# Fitting an antibody to a bacterial YdhG-like protein

A tryptophan sits in a loop of our target, a bacterial YdhG-like domain-containing protein, offering its broad aromatic ring to an antibody Fv. We follow a ranked series of variants of that Fv, comparing each with the incumbent, the best design so far. Nothing here has been assayed: the structures and all effects on binding are computed predictions.

Target sequence: MEVNEFMQKLEHPLKAEVEALRKIIREADPKIAERVKWNAPSYYYKLDMAAFNLRQTKFVQLILIFPKGLIKDTSGLLLGDWKDRREARFANMEEVRAKAPALKKVVREWVKLVEQTC

Starting design: VH: QVQLVQSGAEVKKPGASVKVSCKASGYTFTRRLINWVRQAPGQGLEWMGWINPYSGNTDYAQKVQGRVTMTADTSTSTAYMDLRSLRSDDTAVYYCARSAKYEDGDSRMVWGQGTTVTVSS VL: DIVMTQTPLSLSVTPGQPASISCKSSQSLEDALGINLLYWYLQKPGQPPQLLIYEASKRASGVPDRFSGSGSGTDFTLKISRVEAEDVGIYYCMQDYTDRLTFGQGTKVEIK

Numbering runs sequentially along each chain, with no antibody scheme applied, and binder residues are marked VH or VL. At the start, CDR-H2 gathers around target Glu11 and CDR-H3 rests against target Thr57. CDR-L1 and CDR-L3 share the target's tryptophan, Trp38, and its Arg55.

1. Would VL glutamate 30 to tryptophan be a gain or a loss for binding? The glutamate, in CDR-L1, only grazes target Trp38. The prediction is a large loss. The variant cannot be placed reliably on the target, so no contacts explain the result, though the bulky ring may be hard to accommodate.

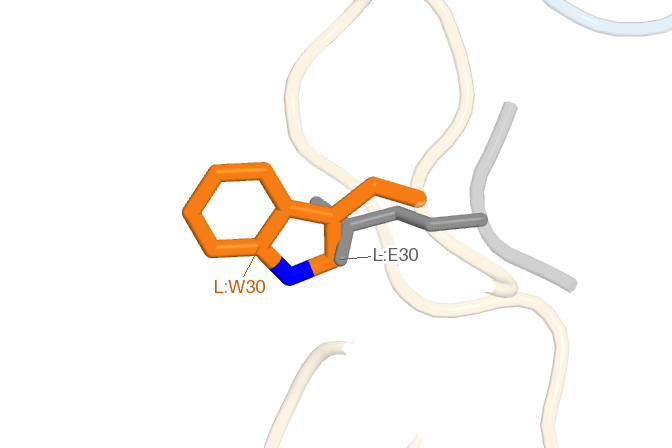
VL glutamate 30 to tryptophan, with the old side chain gray and the new one orange; target residues, blue in these close-ups, are too distant to appear here. These views use one predicted model apiece and draw its polar contacts as dashes; a bond that most other predictions lack is treated as absent in the text.

2. Does VL alanine 32 to valine compromise binding? This CDR-L1 alanine lies against target Trp38, and its backbone hydrogen-bonds to target Arg85. It doesn't: predicted binding is far stronger, and this design becomes the incumbent. Valine keeps those contacts and also reaches Ala51 and Ile63 on the target's strands. Its branched side chain probably fills a hydrophobic hollow that alanine leaves partly empty.

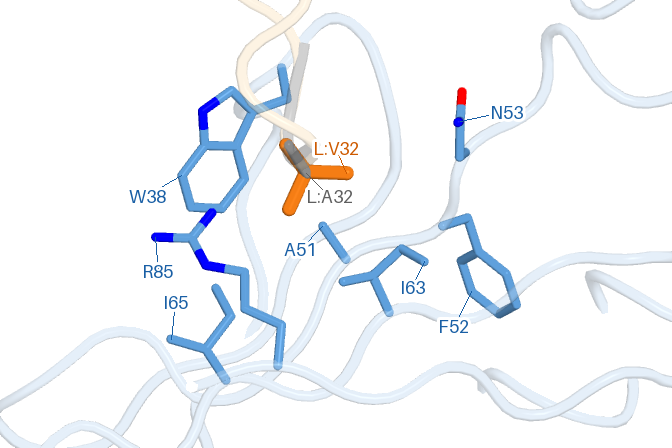
VL alanine 32 to valine, among target residues including Trp38, Ala51, Ile63 and Arg85.

3. Does VL tyrosine 97 to proline weaken or strengthen the association? The CDR-L3 tyrosine presses against target Trp38 and Asn39 and hydrogen-bonds with both. The modelled association weakens greatly. Proline merely brushes target Asn39, and VL Asp96 loses its bonds to target Arg55, which pairs with VL Glu55 instead. Lacking an aromatic ring and a backbone NH, proline likely sacrifices packing and distorts the loop.

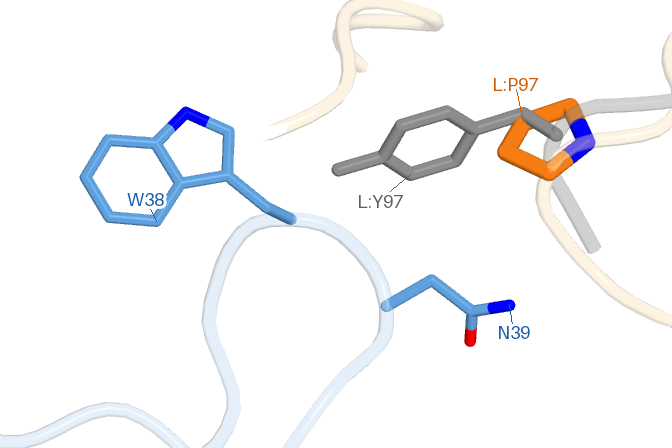
VL tyrosine 97 to proline, beside target Trp38 and Asn39.

4. Would VH alanine 100 to glycine, together with VL aspartate 96 to leucine, be a gain or a loss? The CDR-H3 alanine skims target Arg55, while the CDR-L3 aspartate holds it through a salt bridge and a backbone hydrogen bond. Neither one, by prediction, so the incumbent stays. The new residues make no lasting target contact, but VL Asp31 forms a salt bridge with the arginine, which may compensate.

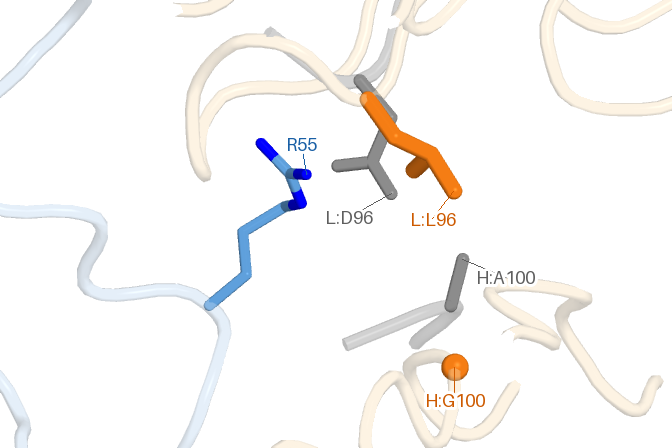
VL aspartate 96 to leucine and VH alanine 100 to glycine, with target Arg55.

5. Is binding compromised by VH tyrosine 102 to phenylalanine? This CDR-H3 tyrosine makes only glancing contact with target Arg55, Gln56 and Thr57. No, predicted binding is about the same, and the tyrosine is retained. Phenylalanine settles against target Arg55, and the even result suggests that the hydroxyl contributes little.

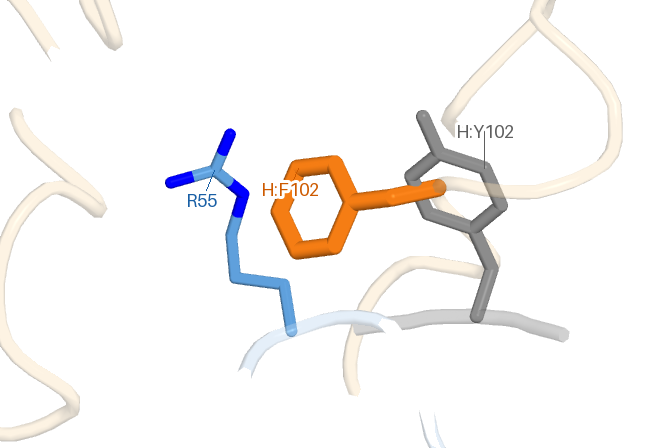
VH tyrosine 102 to phenylalanine near target Arg55, with the old binder laid onto the new pose.

6. Does VH asparagine 52 to serine weaken or strengthen the association? The asparagine, in CDR-H2, hydrogen-bonds to target Glu11. The mutation strengthens the computed association and is carried forward. Serine keeps the hydrogen bond and now nestles against the glutamate, while VH Tyr102 gains a backbone-to-backbone bond with target Arg55 and contact with target Gln56. The shorter donor may let the surfaces seat more closely.

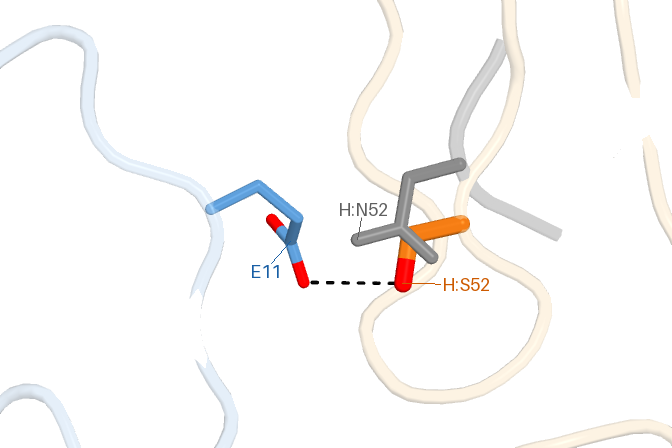
VH asparagine 52 to serine, next to target Glu11.

7. Would VH tyrosine 54 to arginine, paired with VH glutamate 103 to aspartate, be a gain or a loss? The CDR-H2 tyrosine leans on target Pro13, the CDR-H3 glutamate on target Lys58. A predicted gain, and both mutations join the incumbent. Those contacts persist and the arginine adds a salt bridge to target Glu11, although VH Tyr102 no longer lies against target Arg55. The new charge pair is a plausible cause, but neither mutation is tested alone.

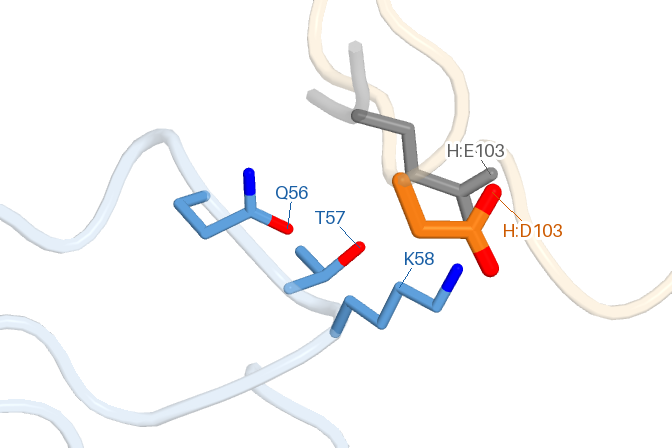
VH glutamate 103 to aspartate, with target Gln56, Thr57 and Lys58.

8. Does VH aspartate 103 to histidine compromise binding? The aspartate sits against target Lys58. No, modelled binding is intact but no better, so aspartate stays. Histidine keeps the lysine contact and adds a backbone hydrogen bond to target Thr57. A negative charge seems unnecessary here, even with a lysine so close.

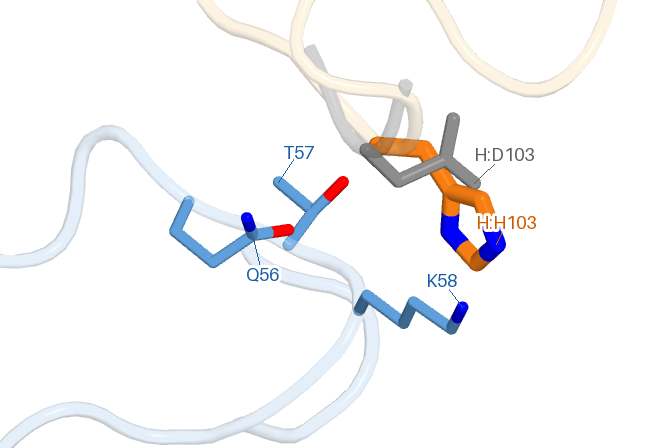
VH aspartate 103 to histidine, alongside target Gln56, Thr57 and Lys58.

9. Does VH lysine 101 to valine weaken or strengthen the association? This CDR-H3 lysine rests on target Arg55. It is predicted to do neither, and the incumbent holds. Valine has no persistent target contact, but VH Tyr102 engages target Arg55 and Gln56, and VH Asn57 closes against target Glu11. These adjustments may offset the lost packing.

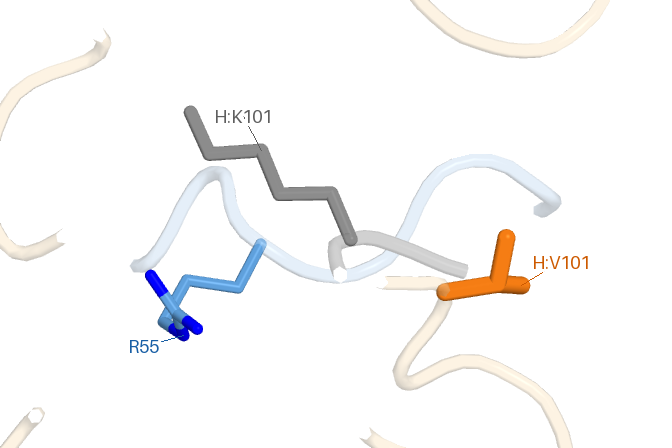
VH lysine 101 to valine, near target Arg55.

10. Would VL tyrosine 39 to glutamine be a gain or a loss? The tyrosine, in CDR-L1, hydrogen-bonds to target Arg55. Neither one in the computed ranking, and the mutation is left behind. Glutamine makes no dependable contact with the target, which suggests that this hydrogen bond is worth little, perhaps because water can replace it.

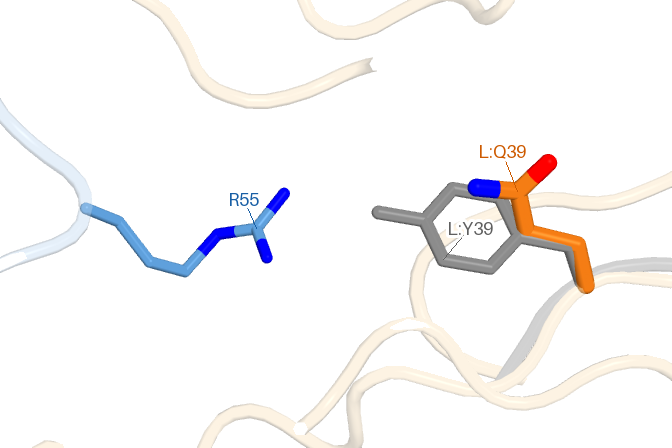
VL tyrosine 39 to glutamine, with target Arg55.

11. Is binding compromised by VL leucine 37 to phenylalanine? This CDR-L1 leucine lies against target Arg55. No, expected binding is essentially unchanged, and leucine remains. The ring takes over the arginine contact, while VL Val32 now also touches target Ile65. There appears to be room for a larger hydrophobic group, but little reward for it.

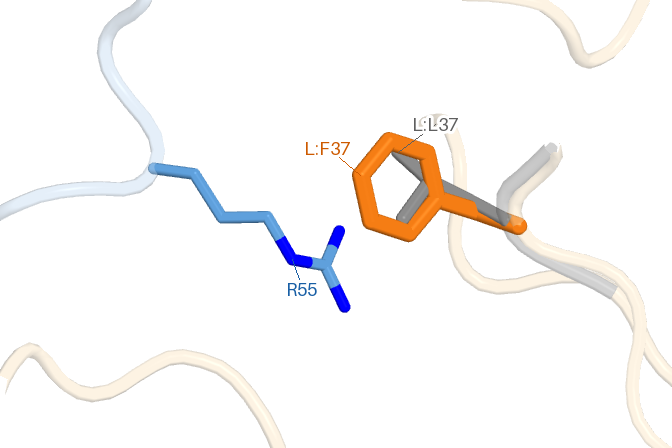
VL leucine 37 to phenylalanine, beside target Arg55.

12. Does VL valine 32 to tyrosine weaken or strengthen the association? The valine is tucked among target Trp38, Ala51 and Ile63, with its backbone bonded to target Arg85. The predicted association weakens sharply, so valine stays. No trustworthy bound arrangement emerges, but the series suggests a size limit: alanine underfills the hollow, valine fits, and tyrosine is too large.

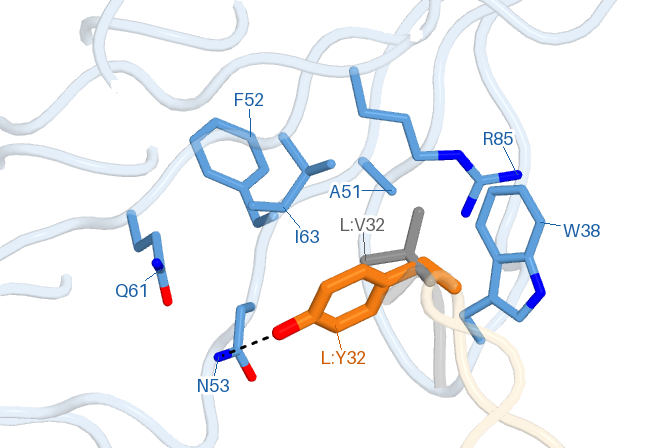
VL valine 32 to tyrosine, with target residues including Trp38, Ala51, Ile63 and Arg85.

13. Would VL tyrosine 39 to phenylalanine be a gain or a loss? The incumbent's tyrosine still hydrogen-bonds to target Arg55. Neither one is predicted, and the tyrosine is kept. Without the hydroxyl, the ring only skims the arginine. As with glutamine at this position, the bond looks dispensable.

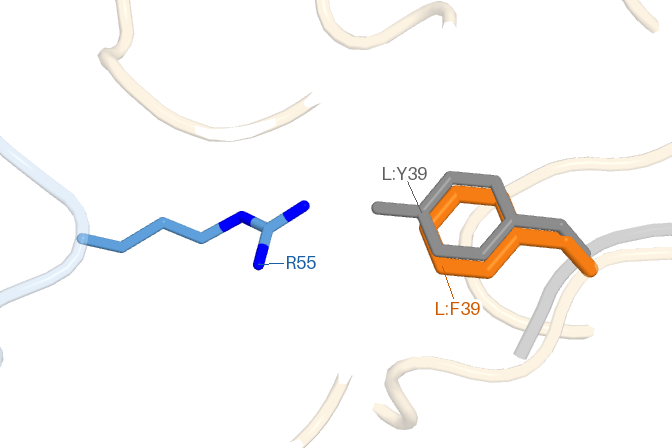
VL tyrosine 39 to phenylalanine, near target Arg55.

14. Does VL tyrosine 97 to phenylalanine compromise binding? The tyrosine covers target Trp38 and Asn39, bonding to the latter through both side chain and backbone. No, computed binding holds level, and the incumbent is unchanged. Phenylalanine loses the hydroxyl's bond but preserves the packing and the backbone bond. Set beside proline, this suggests that the ring and an ordinary backbone matter more than the hydroxyl.

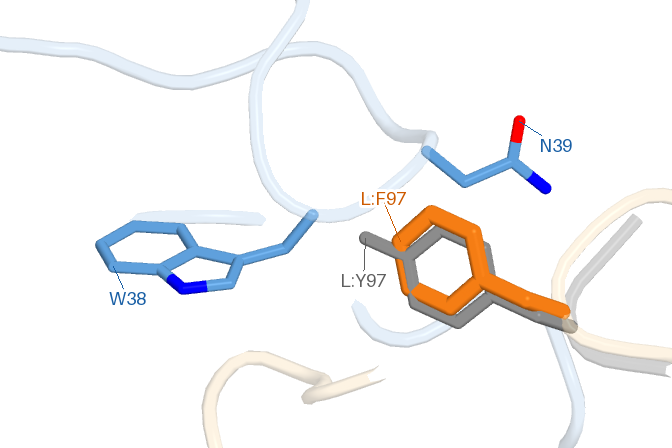
VL tyrosine 97 to phenylalanine, next to target Trp38 and Asn39.

15. Does VH serine 52 to lysine weaken or strengthen the association? The serine touches target Glu11 and hydrogen-bonds to it. The modelled association is far weaker. Lysine still touches the glutamate but makes no hydrogen bond, VH Trp50 loses its contact there, and VH Arg54 lets go of target Glu11 and Pro13. New CDR-H3 contacts with target Arg55 and Thr57 do not make up the difference. Despite its complementary charge, the long side chain probably crowds out its neighbours.

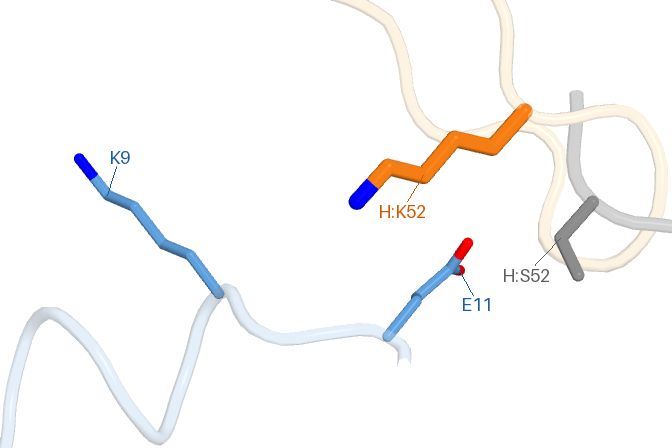
VH serine 52 to lysine, with target Lys9 and Glu11.

16. Would VH leucine 33 to aspartate be a gain or a loss? This CDR-H1 leucine just reaches target Glu11. A predicted loss, so leucine stays. Aspartate's contact is equally faint, while VH Asn57 and VH Asp104 gain packing against target Glu11 and Lys58, respectively. The contacts do not explain the decline, though repulsion between the new carboxylate and the glutamate could.

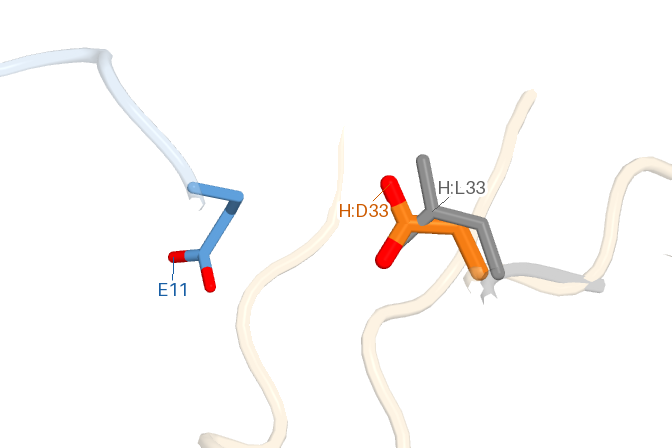
VH leucine 33 to aspartate, near target Glu11.

The best overall is design 7, which is predicted to bind far better than the start and has a confidently modelled interface. It carries VL alanine 32 to valine, VH asparagine 52 to serine, VH tyrosine 54 to arginine and VH glutamate 103 to aspartate.

Final design: VH: QVQLVQSGAEVKKPGASVKVSCKASGYTFTRRLINWVRQAPGQGLEWMGWISPRSGNTDYAQKVQGRVTMTADTSTSTAYMDLRSLRSDDTAVYYCARSAKYDDGDSRMVWGQGTTVTVSS VL: DIVMTQTPLSLSVTPGQPASISCKSSQSLEDVLGINLLYWYLQKPGQPPQLLIYEASKRASGVPDRFSGSGSGTDFTLKISRVEAEDVGIYYCMQDYTDRLTFGQGTKVEIK

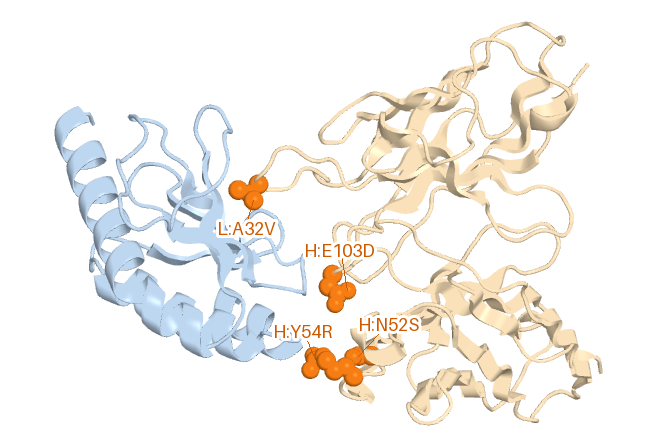
The final complex, with the target pale blue, the binder pale orange and the side chains that differ from the start shown as orange spheres.

So what does this target want from a binder? Around its Trp38, the predictions favor hydrophobic side chains of well-matched size. VL position 32 does best with a compact, branched valine that reaches target Ala51 and Ile63, next to VL Leu33 on target Ile63 and Trp82. At VL position 97 they favor an aromatic ring, tyrosine or phenylalanine, with a backbone able to bond to target Asn39.

Around target Glu11, the predictions favor a close cluster of hydrogen-bond donors: a small serine at VH position 52, accompanied by VH Ser55 and VH Asn57, with VH Trp50 packed alongside. VH Arg54 supplies a positive charge, although its benefit is seen only together with VH Asp103. The target loop from Arg55 to Lys58 is more forgiving, since several of its contacts can be exchanged or dropped with little computed effect.

The mutations to avoid, by prediction, are large aromatics such as tryptophan at VL position 30 or tyrosine at VL position 32, proline at VL position 97, a long lysine at VH position 52, and an acidic aspartate at VH position 33, near the target's own glutamate.